Q: The target is a bacterial Phage-Barnase-EndoU-ColicinE5/D-RelE like nuclease 3 domain-containing protein: MFKVKDPRGITVSLSRVCWNNHIIPEHPIMKHFHKEIKQTLEDPDCIFQSKISKTSHLYFRGHTHFKYGHFYLLVVVEIKVHHGYVKTSFPVYNLSKGGELLWKKD

The starting nanobody, numbered sequentially along the chain, is: DVQLQASGGGSVQAGGSLRLSCVASQNVSSFNFVGWYRQVPGSQRERVALIYPTNLDYAGSVEGRFTISRDNAKNSIYLQMNNLKPEDSAVYYCRAFRDESYWGQGTQVTVSS

Structure prediction before any mutation:
Amino acid sequence: MFKVKDPRGITVSLSRVCWNNHIIPEHPIMKHFHKEIKQTLEDPDCIFQSKISKTSHLYFRGHTHFKYGHFYLLVVVEIKVHHGYVKTSFPVYNLSKGGELLWKKD
Amino acid sequence: DVQLQASGGGSVQAGGSLRLSCVASQNVSSFNFVGWYRQVPGSQRERVALIYPTNLDYAGSVEGRFTISRDNAKNSIYLQMNNLKPEDSAVYYCRAFRDESYWGQGTQVTVSS
Repeated sequence: MFKVKDPRGITVSLSRVCWNNHIIPEHPIMKHFHKEIKQTLEDPDCIFQSKISKTSHLYFRGHTHFKYGHFYLLVVVEIKVHHGYVKTSFPVYNLSKGGELLWKKD
Repeated sequence: DVQLQASGGGSVQAGGSLRLSCVASQNVSSFNFVGWYRQVPGSQRERVALIYPTNLDYAGSVEGRFTISRDNAKNSIYLQMNNLKPEDSAVYYCRAFRDESYWGQGTQVTVSS
């Protein structure tokens, strides 16, 4: 679907397969937040390493939506060599306590 | 370490009701989402009902019949299942996500015609 650079200079992509076959079926509300995934990758509030998978990075960004209110969006990215690939995304209440903090805005 | 204990399953006739409960060992309000899934033998677990900060989400096959809720004071997640159908027969699992997924052990629901 798209490729963007995160604040660390890593290119991250969201594929049509991931969007249609994983994100939407597992988290149907995400059909309304395609733009917010892109924003979260480009301008996250923070990025954590996953406790479960050292090659998975957890991107979080706060959003305000006229219909759905205030929430954080989690975007889970698999890091392979020189690129990141979105694995899943869904709205969350809080920043997760993941593993190591990898990046923080400001 | 989070532990989830699911209960409330059983056998009922079509049209009947059951209420599933899932008790967490930690404060439910600390989880980023919670929900119920179900699985029949030979199939993958399928989404039933989830609680997000933005909405309650129901699978189309259960919308209008099932109601998910949570009680933070009791560290519990509930699934009220009304107008049950034989197609609802499955093992039902609760799930909670904070930094990883935690799953209950499952509770069997059997709906006879």

A: Every structure and binding outcome here is a computer prediction, not a measurement.

Q: What is your best estimate of how swapping the binder's Tyr52 to Leu and Pro53 to Met, both in CDR2, affects binding?

A: It weakens greatly, by this estimate. Tyr52 hydrogen-bonds to the target's His27 and, through its backbone, Tyr93, while resting against His27, Ile29 and Pro91. Pro53 nestles against target Phe71, Pro91, Val92 and Tyr93. The variant has no reliable docking position, perhaps because it gives up both a polar aromatic ring and proline's rigidity.

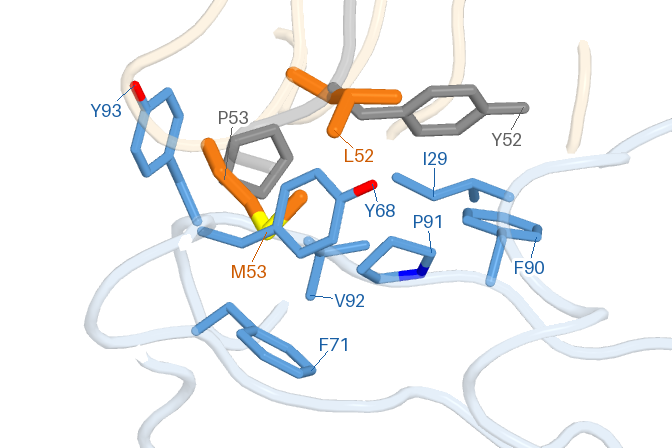
Tyr52 to Leu and Pro53 to Met near Ile29, Phe71 and Pro91, with old side chains gray, new ones orange and target residues blue. Dashes in these pictures mark polar contacts in a single prediction; the text follows the consensus of the predictions, so the two can differ.

Q: Would you expect Phe31 to Trp in CDR1, with Thr54 to Glu in CDR2, to help the binder engage?

A: No, it should hinder engagement severely. Phe31 only grazes the target's Tyr93, but Thr54 sits against its Phe33, Tyr68, Phe71 and Pro91. No clear complex emerges. A charge may suit that largely aromatic pocket poorly, though the bulkier tryptophan could contribute.

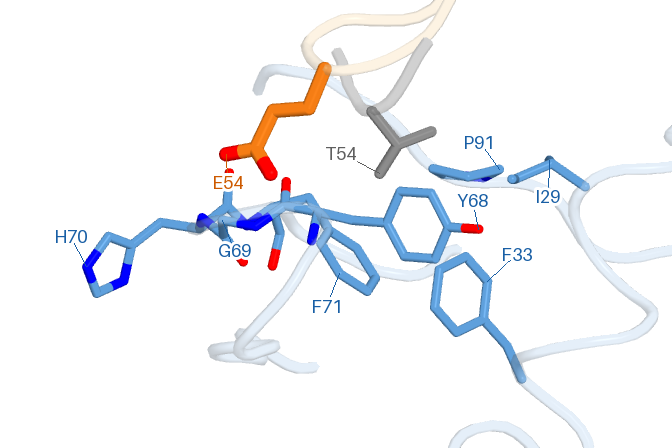
Thr54 to Glu, laid onto the earlier pose, near target Phe33, Tyr68 and Phe71.

Q: Does the variant pairing Pro53 to Lys with Thr54 to Glu enhance binding?

A: No, predicted binding falls sharply, and the binder's placement becomes uncertain. Both original residues lean on the target's Phe71 and Pro91, where long, charged replacements would probably be costly to bury.

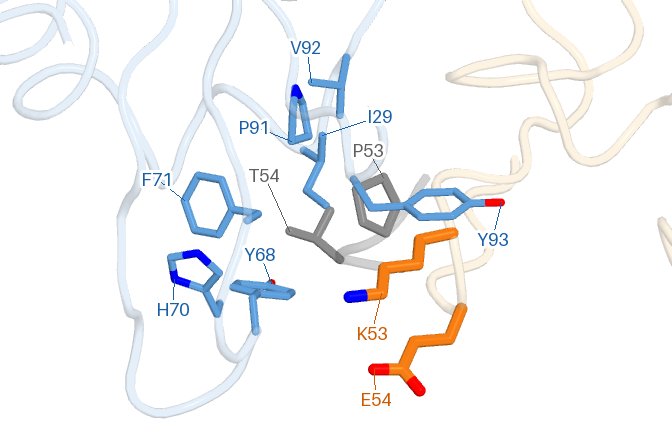
Pro53 to Lys and Thr54 to Glu near target Tyr68, Phe71 and Pro91.

Q: Do the binder swaps Phe33 to Tyr, in CDR1, and Thr54 to Asp strengthen, weaken or preserve binding?

A: They weaken it greatly, by this estimate, leaving no dependable pose. The binder's Phe33 lies against target His27 and Phe90, where an added hydroxyl may not fit. Aspartate is shorter than glutamate but still brings a charge to the aromatic pocket. Either could be responsible.

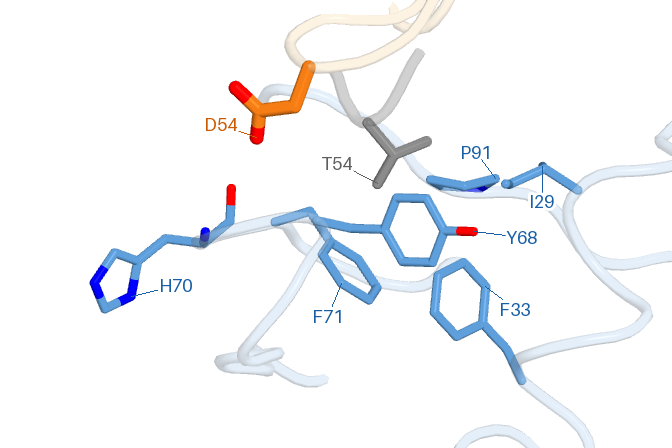
Thr54 to Asp, overlaid on the earlier pose, near target Phe33, Tyr68 and Phe71.

Q: Would you expect Pro53 to Asn, with Asp99 to Pro in CDR3, to help?

A: No, it should hinder engagement badly. Asp99 forms a salt bridge with the target's Lys51, which proline cannot do, and asparagine is a polar substitute for Pro53's nonpolar ring. With no convincing complex to inspect, these effects cannot be separated.

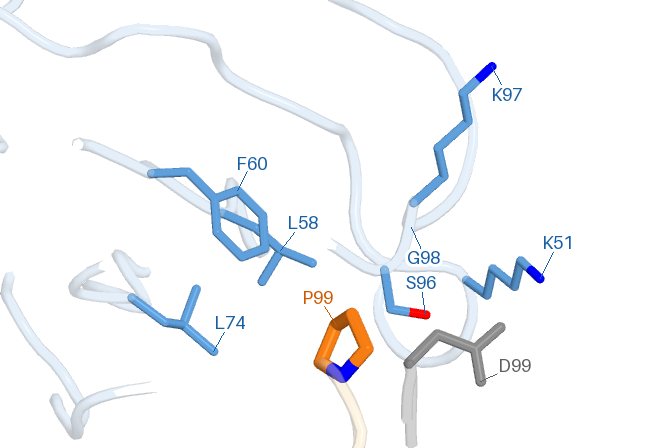
Asp99 to Pro near target Lys51, Leu58 and Ser96.

Q: Does the Ile51 to Asp variant, in CDR2, enhance binding?

A: Yes, it enhances predicted binding. Ile51 only brushes the target's Tyr93, whereas aspartate hydrogen-bonds to it, and the binder's Asn32 gains contact with target Asn94. Giving that tyrosine a polar partner plausibly explains the gain. This becomes the best design so far, and Asp51 carries forward.

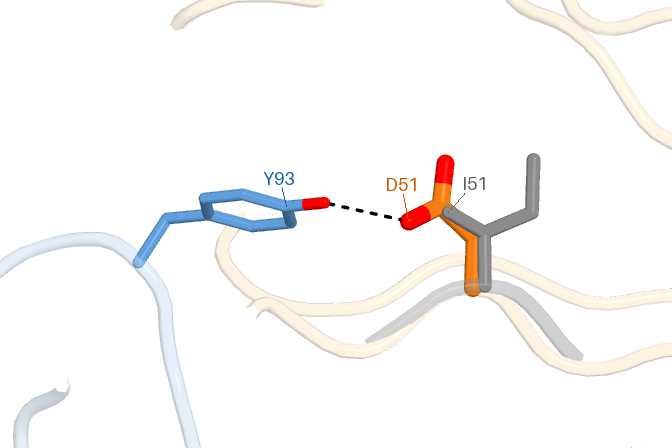
Ile51 to Asp beside target Tyr93.

Q: What is your estimate for Phe97 to Leu with Asp99 to Gly, both in CDR3?

A: Binding strengthens, by this estimate, and both swaps join the best design so far. Leu97 keeps Phe97's contact with target Phe90 but loses Leu74. Gly99 gives up the Lys51 salt bridge and only skims the target's Leu58 and Ser96 to Gly98.

Elsewhere, the backbone of binder Phe31 gains a hydrogen bond to target Asn94, Asp51 settles against target Tyr93, and Tyr52 reaches target Phe90. Binder Asn32 loses its packing on target Asn94, and Arg98 its backbone bond to target Ser96. A smaller, more flexible CDR3 may let the other loops seat better, but neither swap can be credited alone.

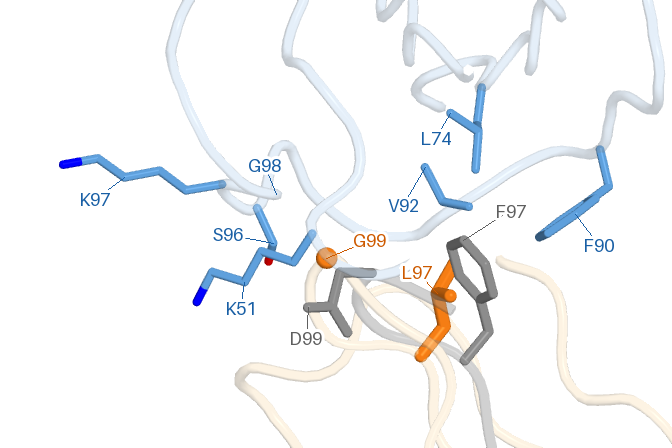
Phe97 to Leu and Asp99 to Gly near target Lys51, Leu74 and Phe90.

Q: Would you expect Thr54 to Asn, with Arg98 to Lys in CDR3, to help engagement?

A: No, it should hinder it greatly. Asn54 hydrogen-bonds to the backbone of target Tyr68 and His70 but loses threonine's snug fit in the aromatic pocket. Arg98 grazes target Lys97, while Lys98 has no lasting contact. The new bonds may not repay the lost packing, although the lysine could share the blame.

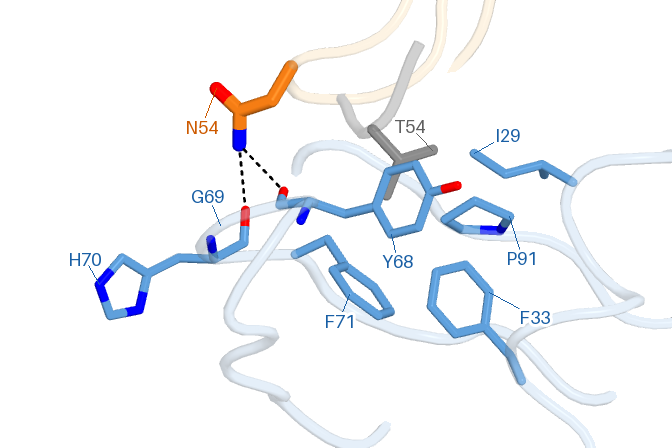
Thr54 to Asn near target Tyr68, His70 and Phe71.

Q: Does the variant with Asp51 to Glu and Tyr52 to Trp enhance binding?

A: No, it sharply reduces predicted binding, and the binder finds no settled position. Both side chains grow. Glutamate may overshoot Asp51's bond to target Tyr93, while tryptophan lacks tyrosine's hydroxyl and may crowd target His27, Ile29, Phe90 and Pro91.

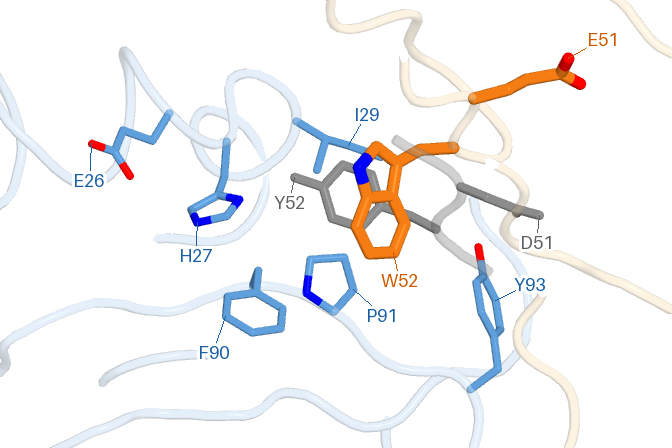
Asp51 to Glu and Tyr52 to Trp near target His27, Phe90 and Tyr93.

Q: Does Thr54 to Glu alone strengthen, weaken or preserve binding?

A: It weakens it greatly, by this estimate. This swap suffices to lose a credible pose from the best design so far. That supports the inference that the pocket formed by target Phe33, Tyr68, Phe71 and Pro91 prefers a compact, uncharged occupant.

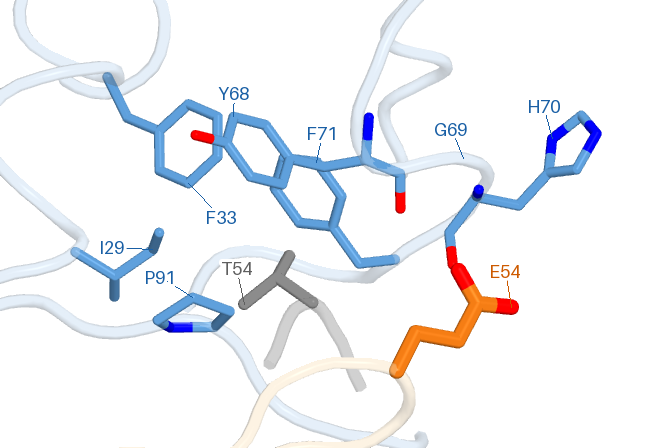
Thr54 to Glu, placed on the earlier pose, near target Phe33, Phe71 and Pro91.

Q: Would you expect Pro53 to Met by itself to help?

A: No, it should hinder engagement severely. Proline's fit against target Phe71 and Pro91 to Tyr93 gives way to an unresolved complex. Methionine is nonpolar too, so the ring's shape or its restraint on the loop probably matters, which also fits the lysine and asparagine variants.

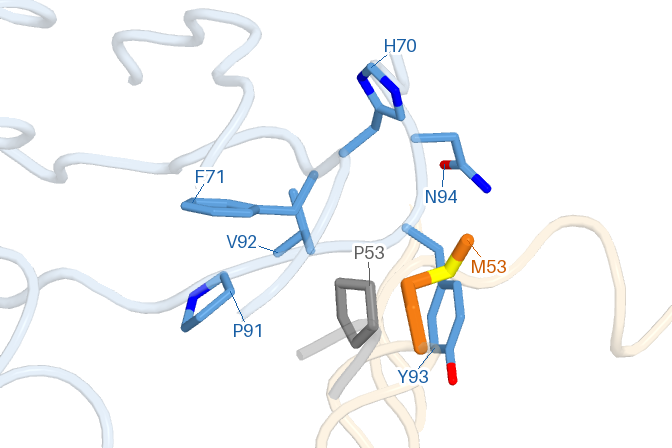
Pro53 to Met, laid onto the earlier pose, near target Phe71, Val92 and Tyr93.

Q: Does Asn55 to Tyr in CDR2, with Glu100 to His in CDR3, enhance binding?

A: No, predicted binding drops steeply, with no trustworthy arrangement. Asn55 touches the target's Ile29, where tyrosine may be too large. Glu100 now lies along target Ser50, Lys51 and Ile52, hydrogen-bonding to Ser50 and the Lys51 backbone. Histidine removes the negative charge beside that lysine, so either swap could matter.

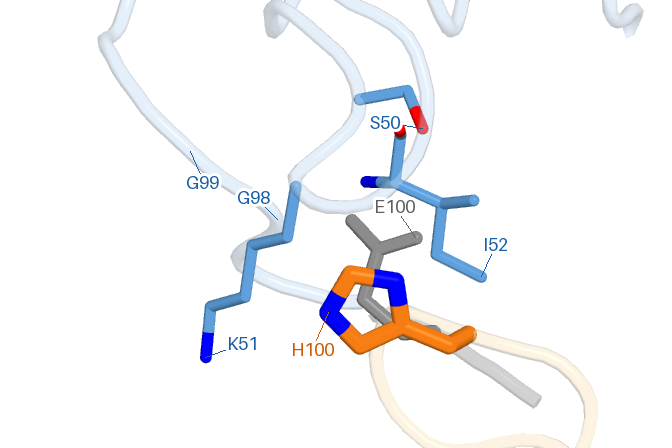
Glu100 to His near target Ser50, Lys51 and Ile52.

Q: What is your best estimate for Ser29 to Arg in CDR1?

A: Binding weakens, by this estimate. Ser29's backbone hydrogen-bonds to the target's Asn94, whereas Arg29 hardly touches it, although binder Asn32 regains its packing there. Since the lost bond comes from the backbone, the larger side chain may act by shifting the loop.

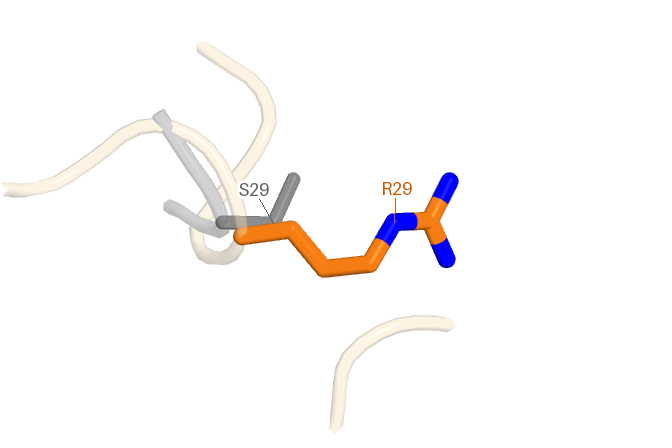
Ser29 to Arg, with no target residue near enough to draw.

Q: Would you expect Tyr52 to Asn to help the binder engage?

A: No, it should hinder engagement greatly, and no firm docking is found. Asparagine can hydrogen-bond, but it is probably too short to span the target's His27, Ile29, Phe90 and Pro91 as the tyrosine does.

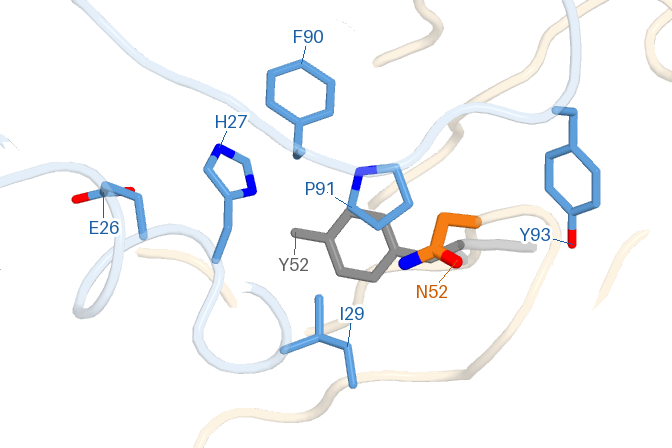
Tyr52 to Asn, overlaid on the earlier pose, near target His27, Ile29 and Phe90.

Q: Does the variant with Glu100 to Asp and Ser101 to Asp, in CDR3, enhance binding?

A: Yes, it enhances predicted binding, and both swaps enter the best design so far. Asp100 keeps the hydrogen bond to target Ser50 and the packing on Lys51 and Ile52, but loses the Lys51 backbone bond and the packing on Ser50. Ser101 brushes target Ile52, while Asp101 has no steady partner. These contacts do not explain the gain, though extra negative charge near a lysine-rich loop might help.

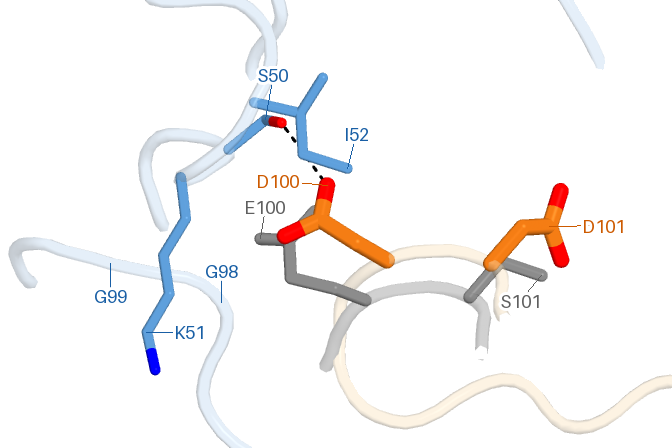
Glu100 to Asp and Ser101 to Asp near target Ser50, Lys51 and Ile52.

Q: Does Asp100 to Leu strengthen, weaken or preserve binding?

A: It weakens it greatly, by this estimate. Leucine still rests on the target's Lys51 and Ile52 but cannot hydrogen-bond to Ser50. Packing alone seems insufficient here, and the acidic group shared by aspartate and glutamate probably supplies what is missing.

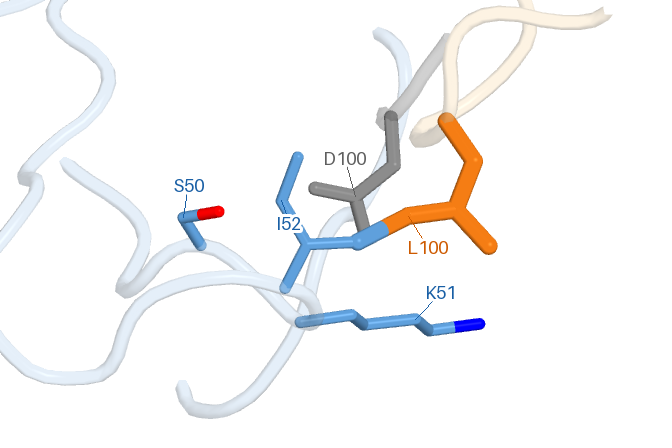
Asp100 to Leu beside target Ser50, Lys51 and Ile52.

Q: Would you expect Tyr52 to His with Asp100 to Lys to help?

A: No, it should hinder engagement severely, leaving the pose in doubt. Histidine offers a smaller ring than tyrosine to the target's His27 and Phe90, and lysine replaces an acid with a positive charge beside target Lys51. Both are plausible causes.

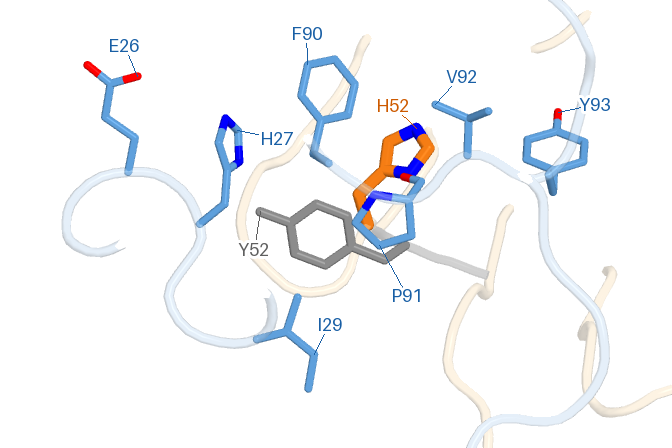
Tyr52 to His near target His27, Phe90 and Pro91.

Q: Does the Leu50 to Phe variant, in CDR2, enhance binding?

A: No, it reduces predicted binding. Leu50 grazes the target's Glu26, and phenylalanine makes only glancing contact with Glu26 and His27. These contacts do not account for the decline.

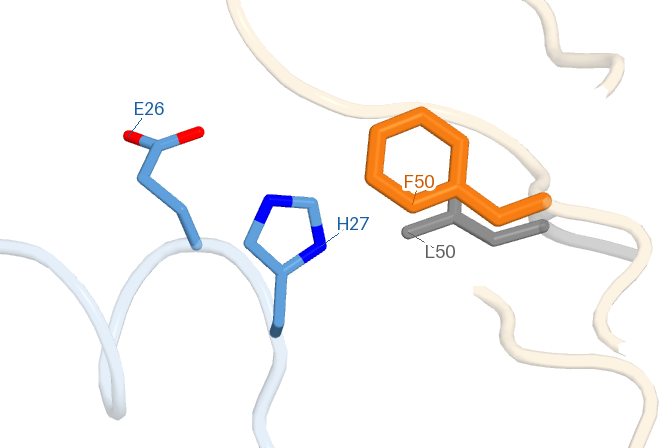
Leu50 to Phe near target Glu26 and His27.

Q: Which design comes out best overall?

A: The one carrying Ile51 to Asp, Phe97 to Leu, Asp99 to Gly, Glu100 to Asp and Ser101 to Asp. It has a confidently modelled interface and is predicted to bind far better than the start.

Its sequence is: DVQLQASGGGSVQAGGSLRLSCVASQNVSSFNFVGWYRQVPGSQRERVALDYPTNLDYAGSVEGRFTISRDNAKNSIYLQMNNLKPEDSAVYYCRALRGDDYWGQGTQVTVSS

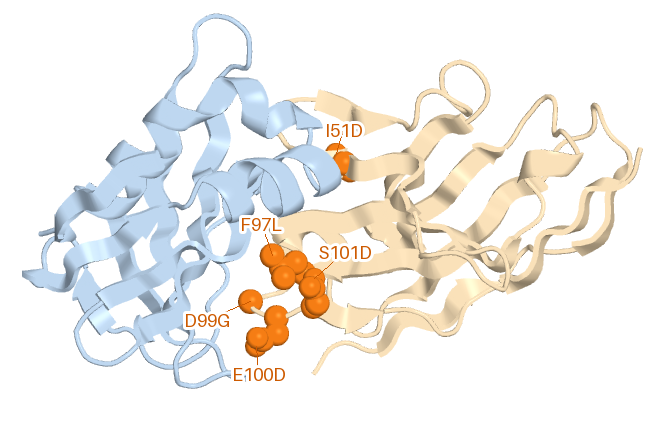
The whole final complex, with the target pale blue, the binder pale orange and side chains that differ from the start as orange spheres.

Q: What does this target want from a binder?

A: The predictions favor a close-fitting CDR2 on the target's Phe90 to Tyr93 stretch and the surface around it. That means Asp51 to hydrogen-bond with target Tyr93, Tyr52 to combine broad packing with a bond to target His27, and rigid Pro53 and compact Thr54 against target Phe71 and Pro91.

In CDR1, they favor a small Ser29, in a loop whose backbone bonds to target Asn94 and Ser96 while Asn32 pairs with target Tyr93 and Asn94. Nonpolar side chains at binder positions 33 and 97 cover target Phe90. In CDR3, they favor Leu97 together with Gly99, even without the salt bridge, and an acid at 100 facing target Ser50 and Lys51, best as Asp100 alongside Asp101.

They argue against replacing the binder's Tyr52 or Pro53, putting a charge at 54, removing the acid at 100, or adding bulk at 29 or 50.